Side-chain replacements in a nanobody designed against ZapA

The target was the cell division protein ZapA from Tateyamaria.

Target sequence: MTVTVGTVAQNPLLEGHVQRLLQELDALPQQEKTSAALAITAGLLEYAAYEMAQSDEARQVARLILLAADMERTAEDLRGEATRADQH

Starting nanobody, numbered sequentially along the chain: QVQLVESGGGLVQAGGSLRLSCAASGSVSSIDIMGWYRQAPGKERELVAAIIVNNGAGYYADSVKGRFTISRDNAKNTVYLQMNSLKPEDTAVYYCAAVVLQPFKKYWGQGTQVTVSS

Predicted starting complex, target first:
């Protein structure tokens, strides 16, 4: 099954990298696939927010950062482990 | 490698104000985004505010808009969270976070307790 990423248009090299990423995710243990994919997606959302902030679209930047935080939290919950500051 | 040190937490009356500070050290030139998160007992950690390092623009969760302001001192690599009109619901451990985008890595501080008495 091939997953098409709608924002990769007009760049065959990027499309190839996305397909390789999906292959590597598919090779992970079943229990790790979703959390890994969510963590990567959160990073990409933060990247997109950073680039969008260069254009002063304040409302959309906040939306992307909030979405990234939600995805990272979900990924941590799935792993049974929290990425946290060292508070112990 | 990035290290984050929070300060400024404490006990405050409802309606009061606090300013949290987060000093970054180490490979600070690579930091792209800094932010504050909080976690109340029995609740999930949530984003409070984030700032884009290179332009200083701040972004906020709906629950704190108009009351909290994130800012950065570029010369000192320190991010602040000015918290005004505090409510008991703001009681939580507040964590500073820094994001490096390439390669992607996120760093966390140890957290600072904020307690708002009713």
């Amino acid at each position: 099954m091939t997953v098409t990423v709608g924002t990769v248009a007009q760049n065959p090299l990027l499309e190839g990298h996305v397909q390789r990423l999906l292959q590597e995710l598919d090779a992970l243990p079943q229990q790790e696939k979703t959390s890994a994919a969510l963590a990567i997606t959160a990073g990409l959302l933060e990247y997109a927010a950073y680039e969008m902030a260069q254009s002063d679209e304040a409302r959309q930047v906040a939306r992307l950062i909030l979405l990234a935080a939600d995805m990272e939290r979900t990924a941590e919950d799935l792993r049974g482990e929290a990425t946290r500051a060292d508070q112990h | 490698q990035v290290q984050l040190v929070e300060s400024g937490g404490g006990l405050v009356q409802a309606g009061g104000s606090l300013r949290l500070s987060c000093a970054a050290s180490g490979s600070v030139s690579s930091i792209d985004i800094m932010g504050w998160y909080r976690q109340a007992p029995g609740k999930e950690r949530e984003l409070v505010a984030a700032i884009i390092v290179n332009n200083g623009a701040g972004y906020y969760a709906d629950s704190v808009k108009g009351r909290f302001t994130i800012s950065r001192d570029n010369a000192k690599n320190t991010v602040y969270l000015q918290m005004n009109s505090l409510k008991p619901e703001d009681t939580a451990v507040y964590y500073c976070a820094a994001v490096v985008l390439q390669p992607f890595k996120k760093y966390w501080g140890q957290g600072t307790q904020v307690t708002v008495s009713s």

All structures and binding effects were predicted from computer models of the interface, not measured.

The first variant, Ile33Arg in the nanobody's CDR1, greatly underperformed the starting design in silico. Ile33 had rested against target Glu46 and Tyr50, whereas the arginine variant could not be placed reliably on the target. Although arginine can pair with a glutamate, its long, charged side chain probably fitted poorly in a space suited to a compact hydrocarbon. The starting design remained the parent, the best design so far and the basis for the next variant.

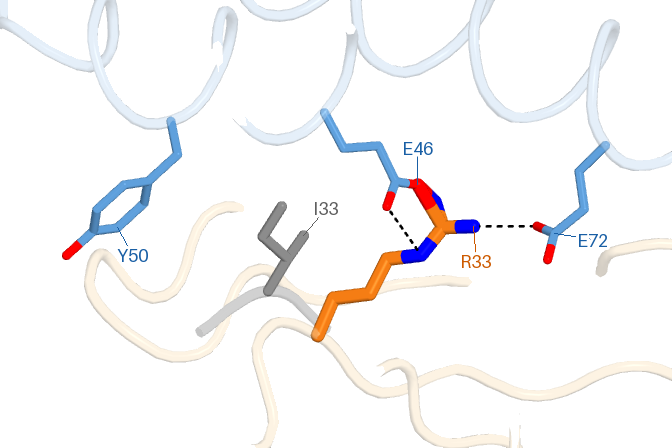
Ile33Arg near target Glu46, Tyr50 and Glu72, with the old side chain in gray, the new one in orange and target residues in blue. Throughout, dashed lines are the polar contacts of just the one model drawn; the text counts only contacts that most of the models share.

With Tyr59Asn in CDR2, predicted affinity was far lower. The tyrosine had covered a nonpolar patch formed by target Ala58, Val61 and Ala62, and the variant had no dependable binding geometry. A short, polar amide would be a poor substitute for a broad ring on such a surface. Tyr59 was retained.

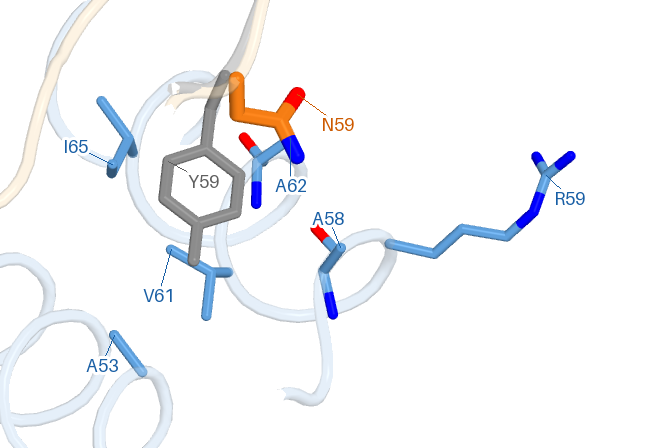
Tyr59Asn laid onto the parent's pose, with target residues including Ala58, Val61, Ala62 and Ile65.

Leu101His in CDR3 weakened predicted binding. Leu101 had nestled against target Glu46, Tyr47 and Tyr50, but the position of the histidine variant was uncertain. Burying an imidazole costs its nitrogens their hydrogen bonds to water, a price this largely aromatic site may not have repaid. The replacement was dropped.

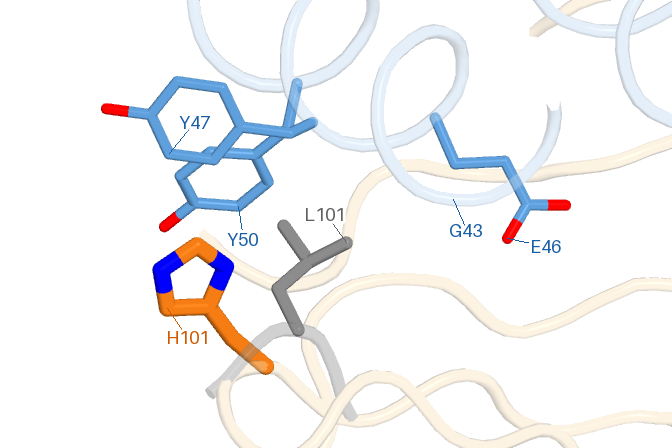
Leu101His laid onto the parent's pose, with target Gly43, Glu46, Tyr47 and Tyr50.

Predicted affinity decreased sharply with Ile52Tyr in CDR2. The isoleucine had lain against target Tyr50 and Ala53, and modelling gave no trustworthy arrangement for the variant. The much larger phenol ring probably lacked room so close to the target helix. The parent kept Ile52.

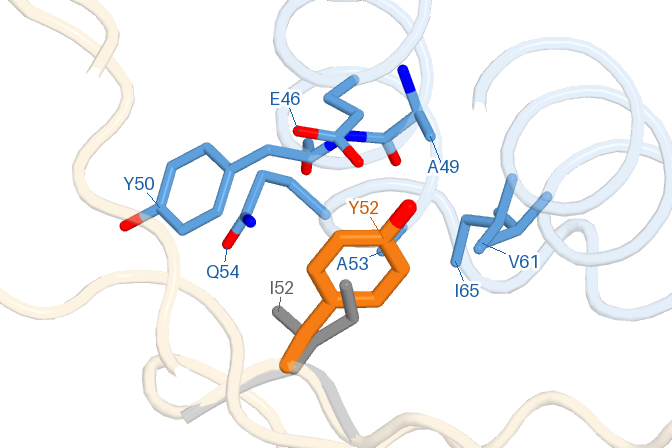
Ile52Tyr laid onto the parent's pose, with target residues including Tyr50, Ala53, Val61 and Ile65.

The CDR3 variant Leu101Phe outperformed the parent in silico. Phenylalanine met the same target residues as leucine had: Glu46, Tyr47 and Tyr50. The gain therefore seemed to come from a better fit, with a flat ring offering more surface to the target's tyrosines while remaining, unlike histidine, entirely nonpolar. This variant became the parent.

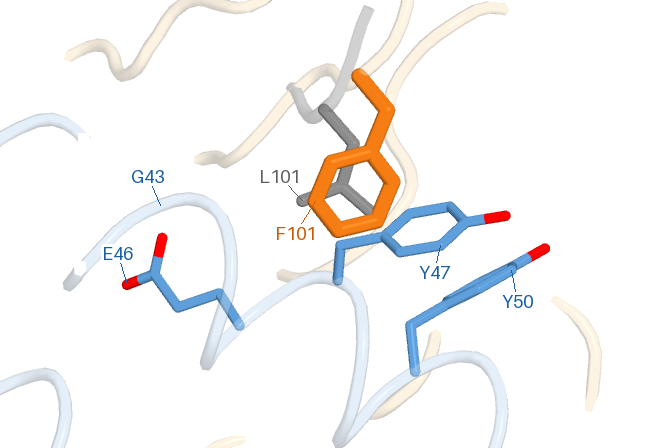
Leu101Phe with target Gly43, Glu46, Tyr47 and Tyr50.

Tyr59Phe in CDR2 left predicted affinity about the same. In the new parent, Tyr59 touched target Val61, Ala62 and Ile65. Phenylalanine kept Val61 and Ala62 but exchanged Ile65 for Ala53, and elsewhere binder Val99 gained contact with target Glu46. Set beside the asparagine result, this suggested that the ring mattered and its hydroxyl was dispensable. With no clear advantage, the replacement was not adopted.

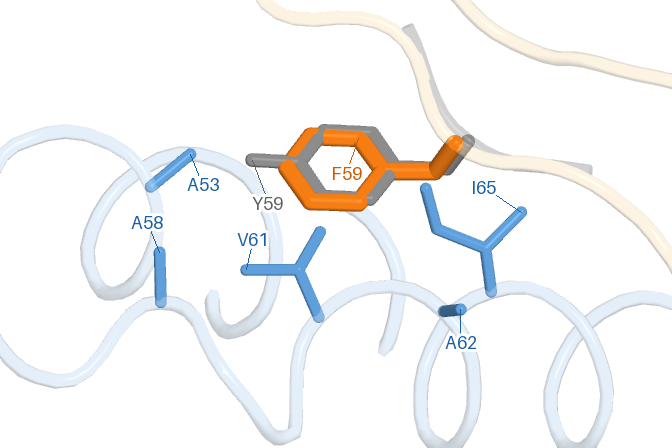
Tyr59Phe with target Ala53, Ala58, Val61, Ala62 and Ile65.

Predicted binding was essentially unchanged by Asn54Gly in CDR2. The asparagine had hydrogen-bonded to target Tyr50 and Gln54 and also leaned against Tyr50, while glycine made no lasting contact. Hydrogen bonds often contribute little net energy when water can satisfy the same groups, which may explain why these could be spared. Asn54 stayed in the parent.

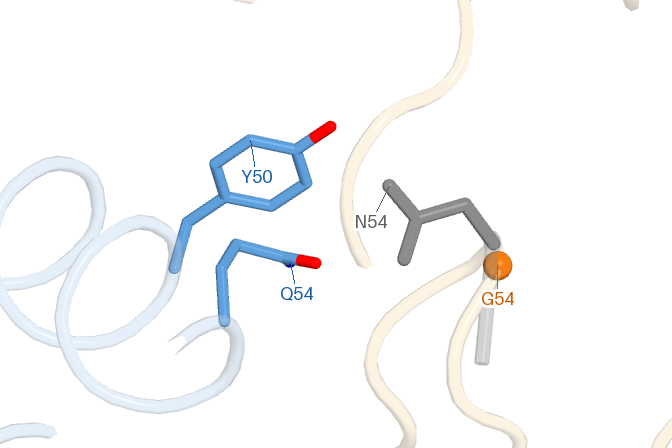
Asn54Gly with target Tyr50 and Gln54.

At the same position, Asn54Asp also performed on a par with the parent in silico. Aspartate preserved the hydrogen bond and side-chain contact with target Tyr50 but lost the bond to Gln54. Since neither adding a charge nor removing the side chain made much difference, position 54 appeared to contribute little despite its contacts. The parent was unchanged.

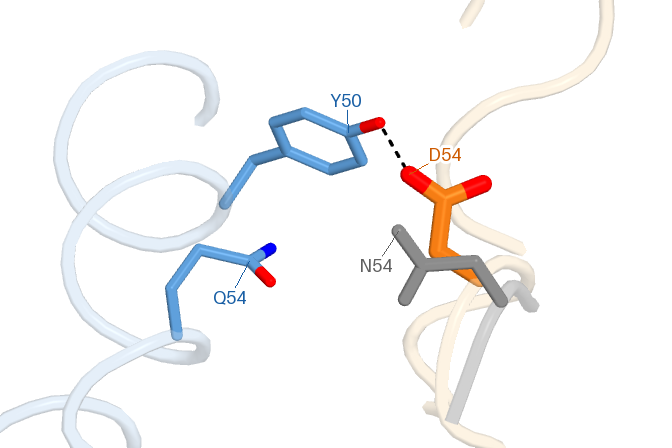
Asn54Asp with target Tyr50 and Gln54.

Phe101Trp in CDR3 made predicted binding much weaker. Where phenylalanine had fitted against target Glu46, Tyr47 and Tyr50, the tryptophan variant yielded no reliable model of the complex. The fused rings of indole were probably too large for a site that accommodated leucine and phenylalanine. Phe101 was kept.

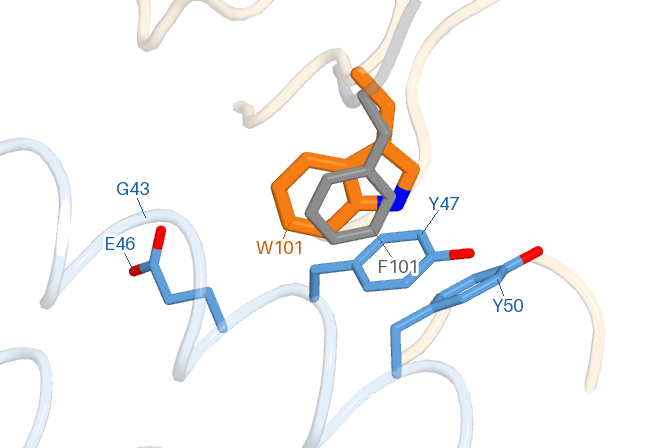
Phe101Trp with target Gly43, Glu46, Tyr47 and Tyr50.

Predicted affinity was likewise far lower for Phe101Tyr. The only addition was a hydroxyl, yet the phenylalanine's seat against target Glu46, Tyr47 and Tyr50 gave way to an uncertain placement. The hydroxyl may have collided with the target or been buried without a partner. Taken together, the variants at position 101 pointed to a snug site that preferred pure hydrocarbon, and phenylalanine remained there.

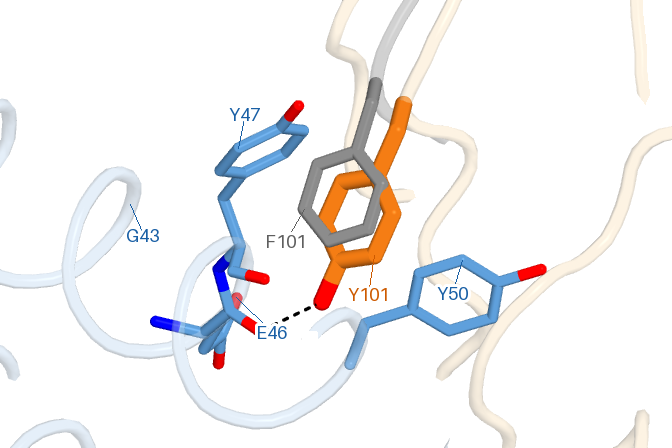
Phe101Tyr with target Gly43, Glu46, Tyr47 and Tyr50.

Asn55Ile in CDR2 increased predicted affinity. Asparagine had formed a hydrogen bond to the backbone of target Ala53, and isoleucine instead made nonpolar contact with that residue. A backbone group within a helix usually has a hydrogen-bonding partner already, so covering the alanine with hydrocarbon was plausibly worth more than the lost bond. The replacement was carried forward alongside Phe101.

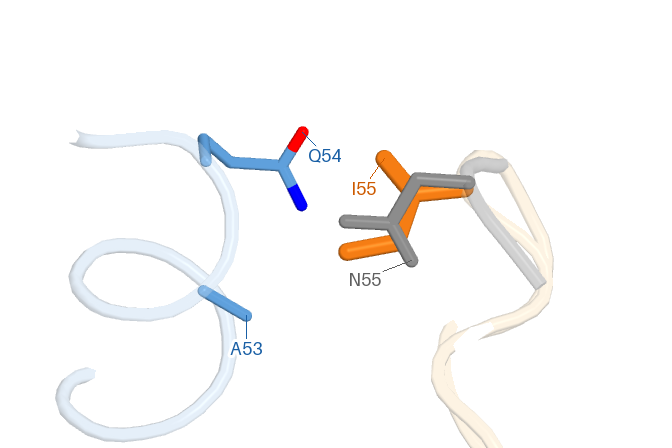
Asn55Ile with target Ala53 and Gln54.

Predicted binding was stronger with Val99Arg in CDR3. Valine had only grazed target Glu46, whereas arginine lay along it and formed a salt bridge with its carboxylate. Greater reach and a complementary charge probably accounted for the gain. Binder position 33 bordered the same glutamate but had not tolerated arginine, a sign that the direction of approach mattered as well as the charge. This variant became the parent.

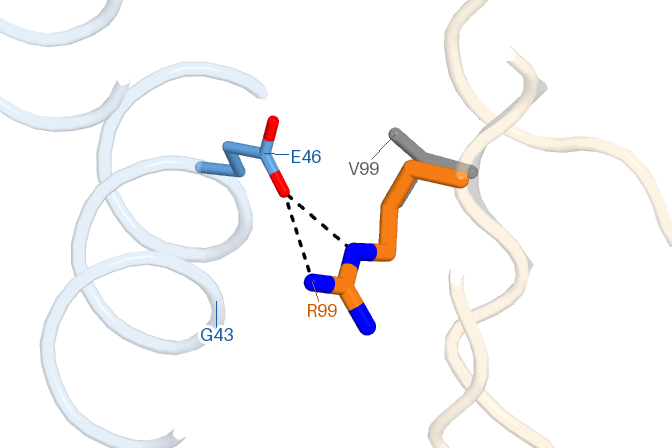
Val99Arg with target Gly43 and Glu46.

The CDR2 variant Ala50His underperformed this parent in silico. Histidine touched target Ile65, as alanine had. Elsewhere, binder Leu47 gained contact with target Ala69, while binder Arg99 no longer lay closely along target Glu46. The bulkier, more polar ring may have been a poor neighbor for the isoleucine and shifted the interface slightly. Ala50 was retained.

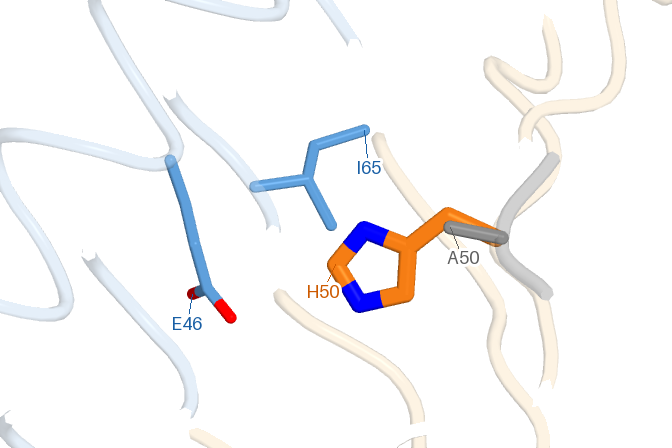
Ala50His with target Glu46 and Ile65.

Ile52Val in CDR2 had no appreciable effect on predicted affinity. Valine, shorter by one carbon, maintained the contacts with target Tyr50 and Ala53. In light of the tyrosine variant, this site seemed to accept a modest trim far more readily than a large ring. The parent kept isoleucine.

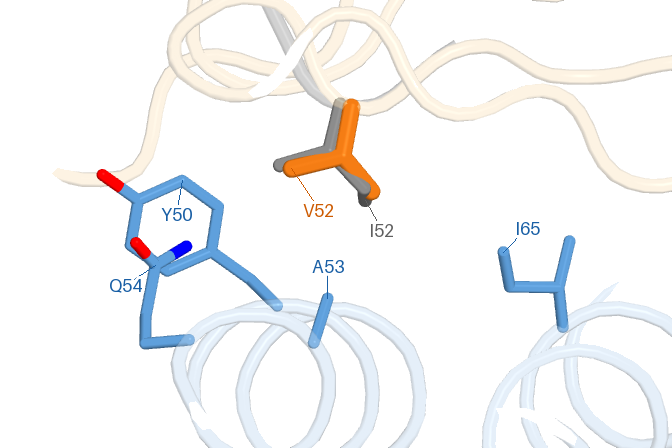
Ile52Val with target Tyr50, Ala53, Gln54 and Ile65.

With Phe104Leu in CDR3, predicted binding was comparable to that of the parent. Both side chains rested against target Gly43. A glycine leaves an open patch on a helix that a neighbor's side chain can cover, and an aliphatic group apparently did so as well as an aromatic one. The replacement was not taken up.

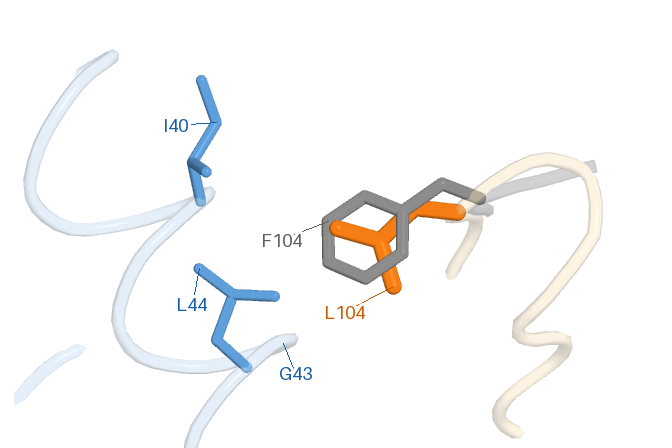
Phe104Leu with target Ile40, Gly43 and Leu44.

Ser30Gly in CDR1 roughly matched the parent in silico. Neither serine nor glycine made a persistent contact with the target, so the outcome was consistent with a position outside the interface. Any extra loop flexibility had no evident consequence, and Ser30 remained.

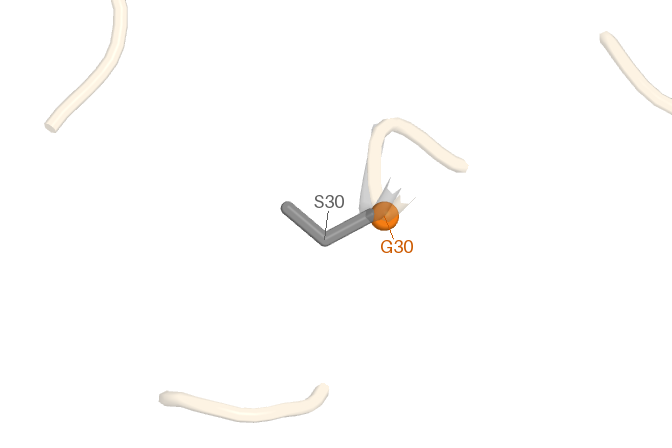
Ser30Gly, with no target residue close enough to be drawn.

Predicted affinity decreased greatly with Phe104Gly in CDR3. The contact with target Gly43 disappeared, and binder Phe101 also lost its contacts with target Glu46 and Tyr50, although binder Leu47 gained one with target Ala69. Because leucine had been tolerated, a bulky nonpolar side chain at position 104 probably served both to cover the helix and to hold CDR3 in place. The parent kept Phe104.

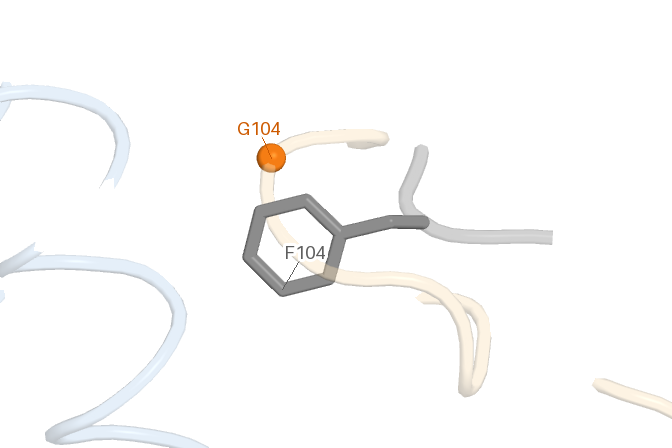
Phe104Gly with the parent laid onto the variant's pose, and no target residue close enough to be drawn.

Ile33Val in CDR1 left predicted affinity at about the parent's level. Valine still touched target Tyr50 but no longer reached Glu46. The isoleucine's contact with the glutamate thus seemed expendable, and a compact branched side chain sufficed where arginine had been disruptive. The replacement was not adopted.

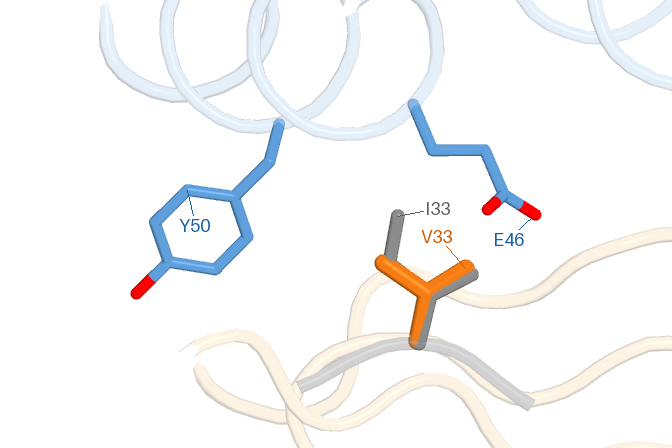
Ile33Val with target Glu46 and Tyr50.

The best design overall was Asn55Ile + Val99Arg + Leu101Phe. Its predicted binding was much stronger than that of the starting nanobody, and its interface was modelled with confidence.

Final sequence: QVQLVESGGGLVQAGGSLRLSCAASGSVSSIDIMGWYRQAPGKERELVAAIIVNIGAGYYADSVKGRFTISRDNAKNTVYLQMNSLKPEDTAVYYCAARVFQPFKKYWGQGTQVTVSS

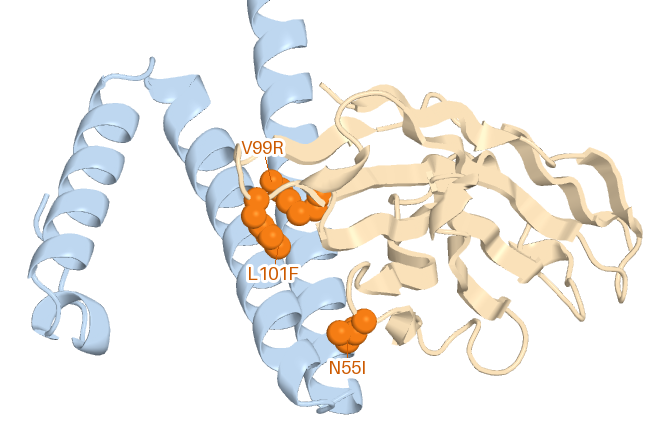
The whole final complex, with the target in pale blue, the nanobody in pale orange and the side chains that differ from the start as orange spheres.

On this helical face of ZapA, the predictions favored closely fitted nonpolar side chains, above all around target Tyr50. Binder position 101, against target Glu46, Tyr47 and Tyr50, did best with phenylalanine and less well with leucine. Binder positions 33 and 52 suited isoleucine or valine, and position 55 favored isoleucine over asparagine beside target Ala53. Binder position 59 called for an aromatic ring, tyrosine or phenylalanine, over target Val61 and Ala62. Position 104 needed the bulk of phenylalanine or leucine over target Gly43, and position 50 did better with a small alanine against target Ile65.

Charge was favored where it could reach a partner, as with binder Arg99 at target Glu46. The final model also held salt bridges from binder Lys106 to target Glu46 and Glu72, and from framework Glu44 and Arg45 to target Arg73 and Glu76, respectively. Binder Leu47 lay against target Ile65 and Leu66, and binder Asp32 against target Tyr50. None of these other binder residues was varied, so their individual worth remained unknown. Binder positions 30 and 54 were indifferent to the replacements tried.

The predictions argued against crowding the close-fitting sites or making them more polar: arginine at binder position 33, histidine at 50, tyrosine at 52, and histidine, tyrosine or tryptophan at 101. They also disfavored stripping away hydrophobic surface, as asparagine did at position 59 and glycine at 104.